A binder for this site on bacterial 1-acyl-sn-glycerol-3-phosphate acyltransferase faces a mixed chemical problem. Greasy helical surfaces lie beside loops and charged side chains, so it must cover nonpolar patches without leaving polar groups short of partners. The structures and outcomes here are all predicted, so they are presumably sensible estimates, but none is a measurement.

Target sequence: MFYTFAINFVQVILTIIGGRLQVQNKDKIPEAPFVVVSTHTSWMEILYLGFAIKPLQIHYMAKQELFKTKSLNWLMRHLNAFPVNRENPGPSAIKLPIRLLKDGKVVGIFPSGTRKSAGLHLKRGAVTVALKGKVPILPAVYDGPKTVGELFKRKKVIIRFGDPIPFNEKDIDQKELLEIKSEEVLKTFERLQAEIDETKGK

Starting minibinder, 80 residues: HPSAGELGFMARLVAELFARMARAEGEEGDAASYFSGPPFWDKVSEHPEIYSRLIDVILDNEDDDIDDDAFRELFRLAAQ

Computed backbone of the complex, before any changes:
Amino acid sequence: MFYTFAINFVQVILTIIGGRLQVQNKDKIPEAPFVVVSTHTSWMEILYLGFAIKPLQIHYMAKQELFKTKSLNWLMRHLNAFPVNRENPGPSAIKLPIRLLKDGKVVGIFPSGTRKSAGLHLKRGAVTVALKGKVPILPAVYDGPKTVGELFKRKKVIIRFGDPIPFNEKDIDQKELLEIKSEEVLKTFERLQAEIDETKGK
Amino acid sequence: HPSAGELGFMARLVAELFARMARAEGEEGDAASYFSGPPFWDKVSEHPEIYSRLIDVILDNEDDDIDDDAFRELFRLAAQ
């Protein structure tokens, strides 16, 4: 069975029980490969990004616990998730994202779940993966339910894409380049959220 | 055309995922971390001069087998 079947089935379910998805700036999605990065405020964001970026397929890491049962292992793998031991990761946790990018795939790199790391440090991990993979970054903001309970309130869900951020600079110190691009991602998130708020009439 | 059995199977899988994640939201405090990258990327963000060089060594040695146990020990020591 393909990713397309799994993602479309999940989308039908979420359309029935949750709010409608509105995708903004879909025309800004570049050709693969690239890294998609978001503010990552909800686990459901991963699913909605998958809906929003079709026909491209996003690949991402998931906590190995989600692969413990035969049923969840099957679902997660068909949604292009791959397991990671977050406490004791192997070298594949570094190599696999880069290999996927080199294979022309789309990779989502999302920061750890602590809310206090929402600042500058949050974005450098994704920027580092994009730099090492020699691909642009596609920033996105998710405005939608934070919990399963909130999902049933059926509020509109918005995914807004920003302009891709390339690594075209030459002869720049790599540390300086990471800082510049990380700051650009943060400013882009702020702008995208403000633009979402304007479309909501608030 | 998926059969009624295939649709029932998929519905149970989705329900299982949502039930598992709802539990994570209540008991573990941050269900979003289930889909975050591994902590070493966070460490790169905190200490880019140290961890970026380690990552370059790992990526530049694509044909060299860095032993899984050796990598995990390096990561553990660097995380201290």

Each mutant is made from the best design so far, called the reference, and compared with it. Residues belong to the binder unless marked as the target's.

## Mutant 1: F35→K and V44→Q

With F35→K and V44→Q, the design ranks worse than the start. F35, in helix 2, sits among target W43, I46, Y60, A62, L66 and M76, while V44 in helix 3 touches target T128. The mutant cannot be placed reliably, so its contacts are unknown. Burying lysine's charge in that greasy pocket is a likely cost, though either change could contribute.

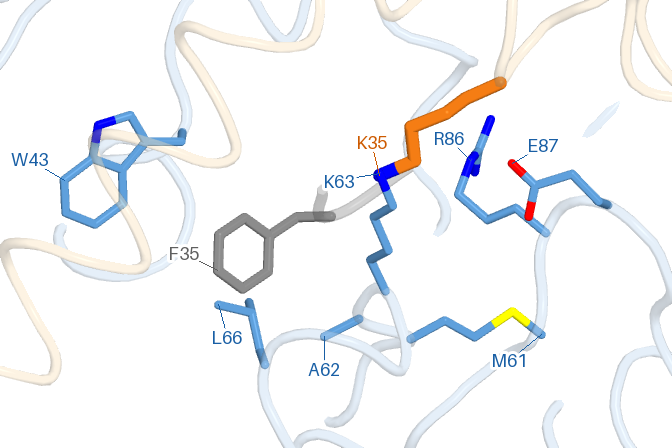
F35→K is laid onto the earlier design's pose near target W43, A62 and L66, with the old side chain gray, the new one orange and target residues blue. Each close-up shows one of several predicted models, with close polar atoms joined by dashes; some don't hold up in repeat predictions, and the text doesn't count them.

## Mutant 2: L13→A and Y51→E

Combining L13→A with Y51→E ranks far better, and this mutant becomes the reference. In helix 1, alanine keeps leucine's contacts with target S71 and L75 but gives up target W74. Nearby, F9 gains packing against target S71 and E16 against target T69, suggesting that a smaller side chain lets the helix settle. In helix 4, Y51 has no lasting partner, whereas glutamate grazes the oppositely charged target R124. The credit belongs to the pair.

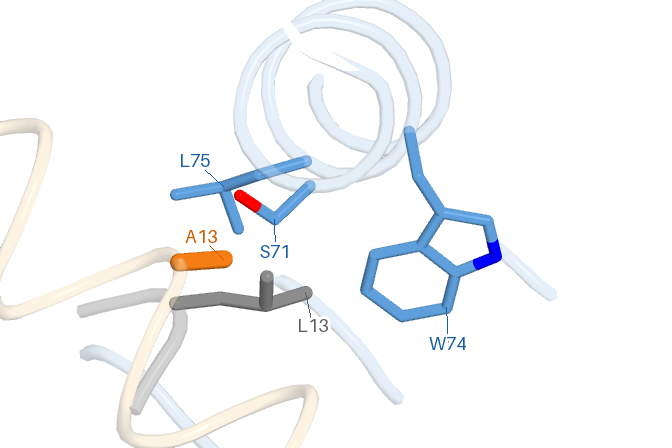
L13→A is shown with target S71, W74 and L75.

## Mutant 3: E25→Q and I55→V

E25→Q with I55→V leaves the ranking about the same, so the reference stays. E25, in helix 1, hydrogen-bonds to target W43 and the backbone of target V148; glutamine only rests against target T147. In helix 4, the shorter valine keeps target L178 but loses target K175. New packing by A31 and A32 may offset these losses.

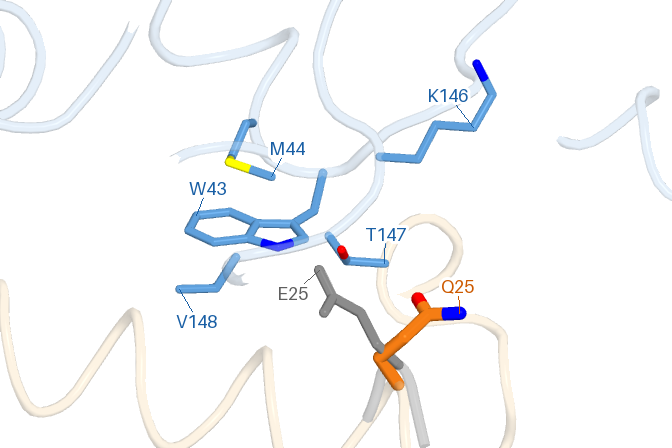
E25→Q appears beside target W43, T147 and V148.

## Mutant 4: E25→Y and A31→V

The pair E25→Y and A31→V is expected to hurt greatly. Tyrosine loses glutamate's hydrogen bonds and finds no stable contact, although valine in helix 2 meets target W43 more fully than alanine does. M10 and V14 also lose target F9, so the added bulk may displace helix 1.

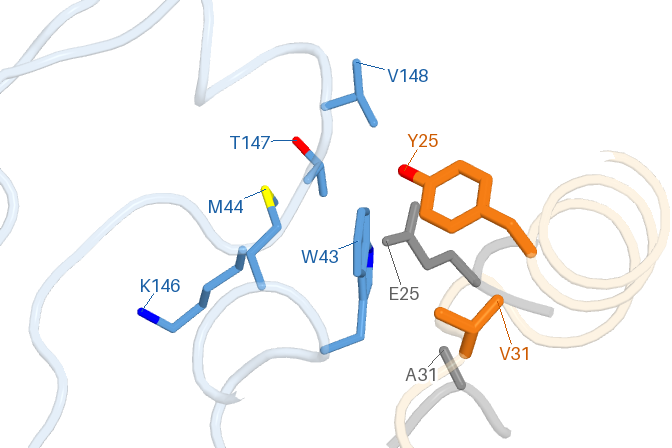
E25→Y and A31→V are drawn with target W43, T147 and V148.

## Mutant 5: Y34→R and D60→N

Y34→R together with D60→N ranks worse. Y34, in helix 2, lies against target K63 and L66 and pairs its backbone with that of target K63. Arginine trades all this for a salt bridge to target E65, perhaps a poor exchange where water competes for charges. Position 60 in helix 4 goes from no steady contact to merely brushing target Q174.

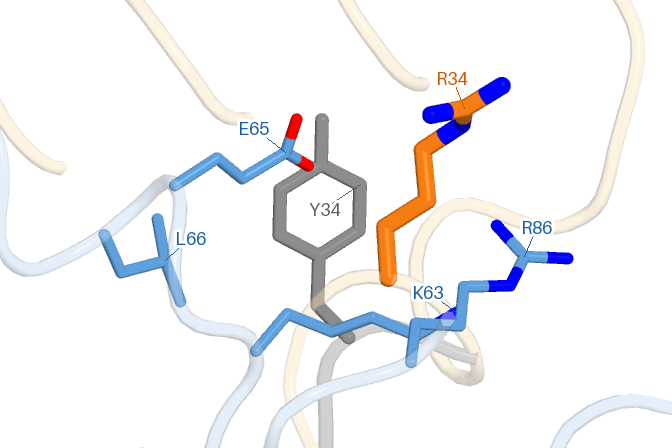
Y34→R is shown near target K63, E65 and L66.

## Mutant 6: R20→E and M21→L

Making R20→E and M21→L in helix 1 is roughly neutral, and neither is kept. Arginine's hydrogen bond to the backbone of target E65 gives way to a salt bridge with target K68 and contact with target L66. Leucine, like methionine, covers target W43 and L66. Both replacements appear to find suitable partners.

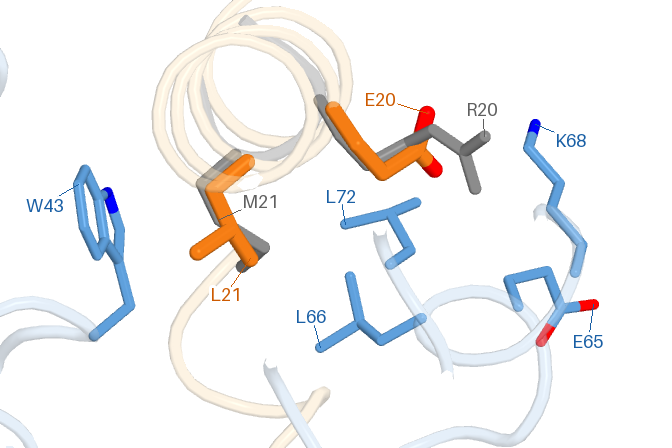
R20→E and M21→L appear with target W43, E65, L66 and K68.

## Mutant 7: Y34→E and L59→E

The mutant carrying Y34→E and L59→E ranks far worse. E34 keeps the backbone bond to target K63 and adds a salt bridge to it, but loses target L66. In helix 4, L59 touches target L131, K132 and Q174, while glutamate retains only the last. Both changes replace nonpolar surface with charge, which probably costs more than the new ion pair returns.

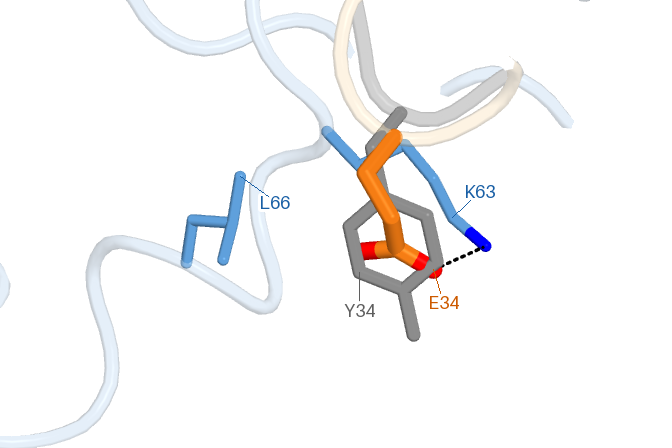
Y34→E is drawn beside target K63 and L66.

## Mutant 8: M21→I and E25→T

M21→I plus E25→T is expected to hurt badly. Isoleucine still reaches target W43 but no longer target L66, and threonine keeps none of glutamate's contacts. Both branch close to the backbone, which shortens their reach and may also destabilize helix 1.

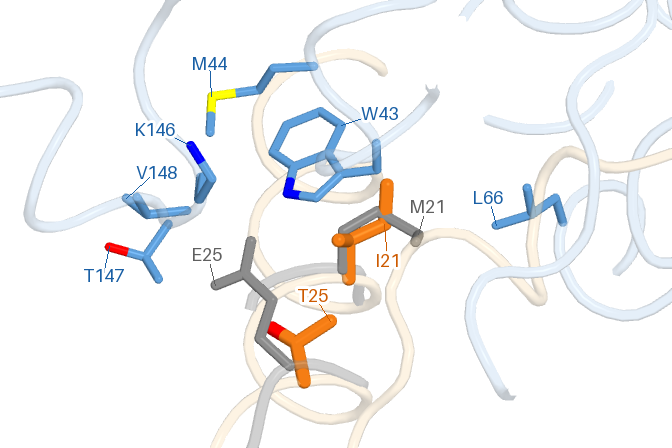
M21→I and E25→T are shown with target W43, L66, T147 and V148.

## Mutant 9: R20→G and A32→L

After R20→G and A32→L, the ranking is essentially unchanged and the reference stands. Glycine drops the bond to the backbone of target E65. Leucine, in helix 2, keeps alanine's backbone hydrogen bond to target H40 and adds packing on target H40, T41 and S42. Gain and loss may cancel, or both may be minor.

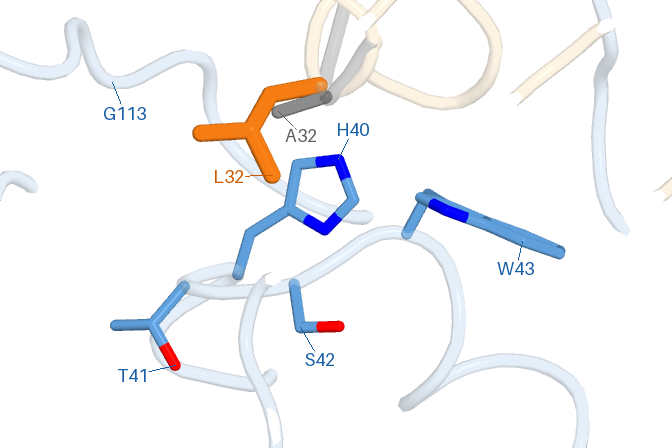
A32→L appears next to target H40, T41 and S42.

## Mutant 10: A13→L and D56→W

Introducing A13→L and D56→W makes the design rank worse. Leucine regains target W74, while the packing of F9 on target S71 and E16 on target T69 disappears, mirroring mutant 2. That supports a small residue at 13. However, tryptophan in helix 4 also forfeits D56's salt bridge to target K175 without finding a partner, so the causes remain entangled.

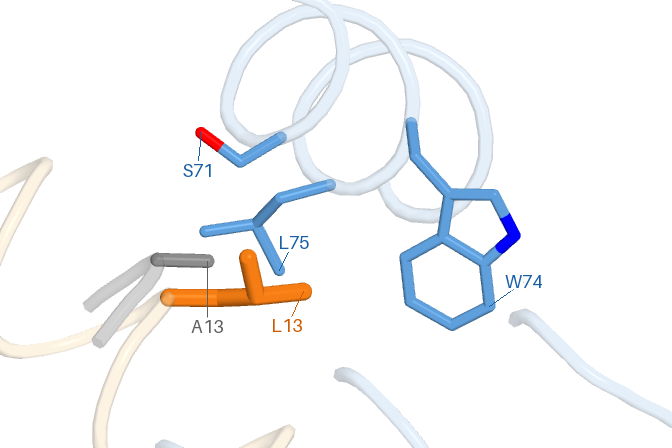
A13→L is drawn with target S71, W74 and L75.

## Mutant 11: E16→T and S36→I

Together, E16→T and S36→I are expected to hurt. In helix 1, threonine still touches target L72 but lacks glutamate's hydrogen bonds to target T69 and S71. The loop residue S36 bonds to target R86 and S112, whereas isoleucine only leans on target R86. Threonine is probably too short for its role, and isoleucine has no hydroxyl to offer.

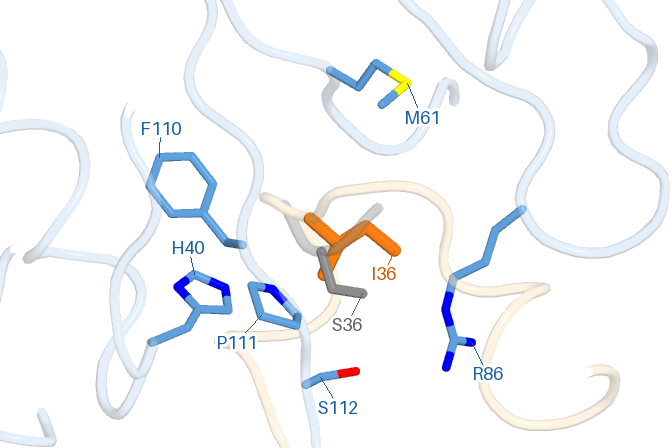
S36→I is shown among target H40, R86 and S112.

## Mutant 12: A31→M and I66→M

A31→M paired with I66→M ranks worse. M31 makes fuller contact with target W43, but E25 loses its packing on that ring, possibly through crowding. In the loop before helix 5, I66 touches target I94 and K95 and makes a backbone hydrogen bond to the latter. Methionine lies against target P91 and K95 instead, without that bond.

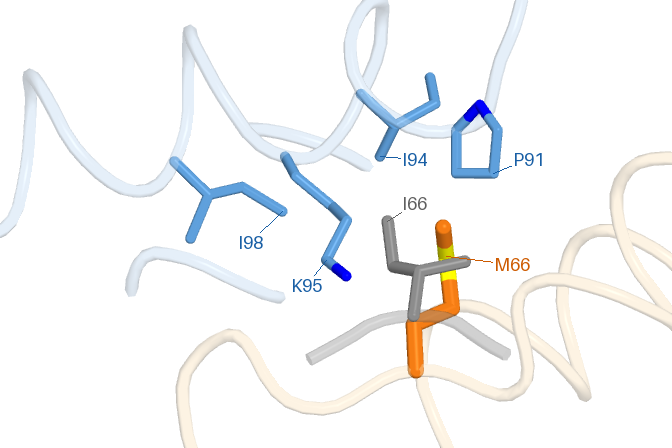
I66→M appears near target P91, I94 and K95.

## Mutant 13: F40→G and N61→A

The loop changes F40→G and N61→A are expected to help, and both enter the reference. Phenylalanine rests on target P89, A93 and I94, while glycine scarcely reaches target P89. N61 has no steady partner, but A61 makes a backbone hydrogen bond to target K132, as L59 now does too. P39 gains packing on target P89, and E51 on target R124. The smaller residues may let the loops rearrange enough to repay the lost ring.

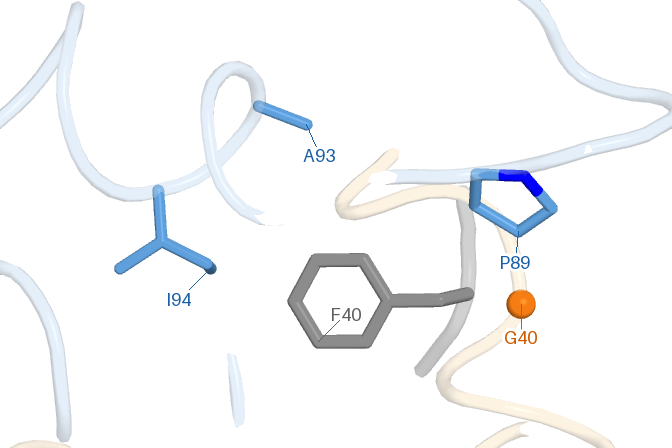
F40→G is drawn beside target P89, A93 and I94.

## Mutant 14: E51→W and R72→Y

With E51→W and R72→Y, the design ranks far worse than the new reference. Tryptophan lies against target R124 but cannot form the salt bridge that glutamate makes there. In helix 5, R72 contacts target P91, whereas tyrosine only skims target E87, N88 and P89. Lost charge pairing and looser packing could both contribute.

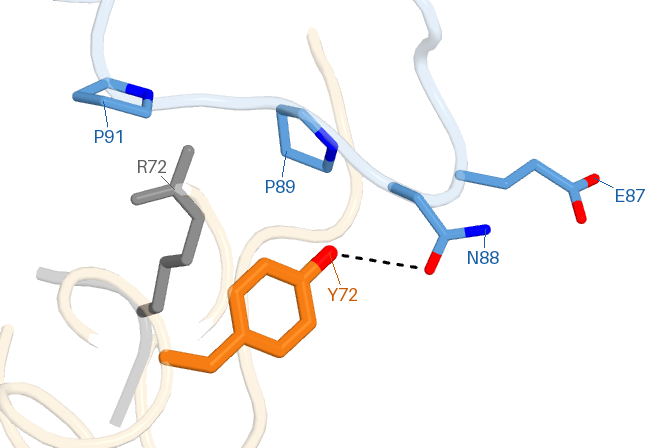
R72→Y is shown with target E87, N88, P89 and P91.

## Mutant 15: P39→W and I55→D

P39→W alongside I55→D is expected to hurt. Tryptophan keeps proline's contacts with target V84 and R86 but exchanges target P89 and A93 for target M61. Nearby S36 loses its bonds to target R86, suggesting that rigid proline helps shape this loop. Aspartate leaves target K175, keeps target L178, and gains a salt bridge to target R124 and a hydrogen bond to target T128. New polar contacts do not guarantee a better rank.

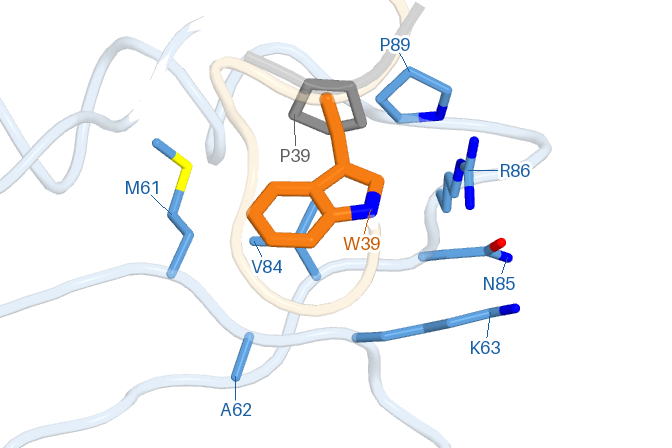
P39→W appears among target M61, V84, R86 and P89.

## What the predictions favor

The best design overall is mutant 13, which carries L13→A, F40→G, Y51→E and N61→A and ranks far better than the start. Its interface is predicted with confidence.

Its sequence: HPSAGELGFMARAVAELFARMARAEGEEGDAASYFSGPPGWDKVSEHPEIESRLIDVILDAEDDDIDDDAFRELFRLAAQ

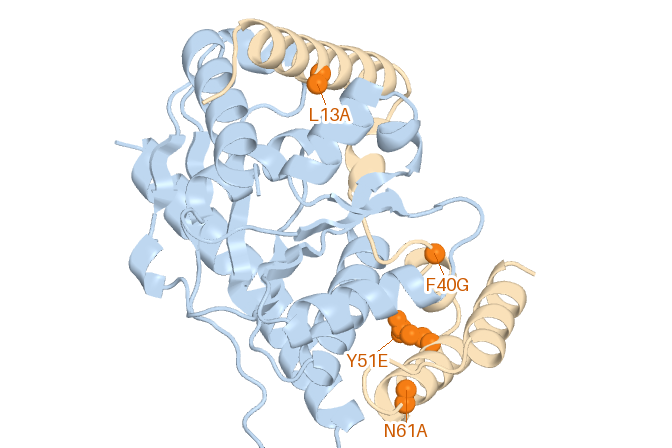
The whole final complex shows the target in pale blue and the binder in pale orange, with side chains that differ from the start as orange spheres.

Because every change comes paired with another, preferences at single positions are inferences. The predictions favor a hydrophobic center, with L17, F18, M21 and F35 around target W43, aromatic Y34 against target K63 and L66, and L59 and I66 covering target L131 and I94. Around it, they favor polar groups with the right reach: glutamate at 16 and 25, serine at 36, and acids at 51 and 56 facing target R124 and K175. Small residues suit 13, 40 and 61, and proline suits 39. Position 20 seems permissive, and leucine at 21 or 32 and glutamine at 25 appear tolerated.

The predictions disfavor charge in place of the packing residues at 34, 35, 55 and 59, extra bulk at 13 or 31, and replacements that sacrifice the surrounding polar bonds, such as threonine at 16 or 25 and tryptophan at 51 or 56.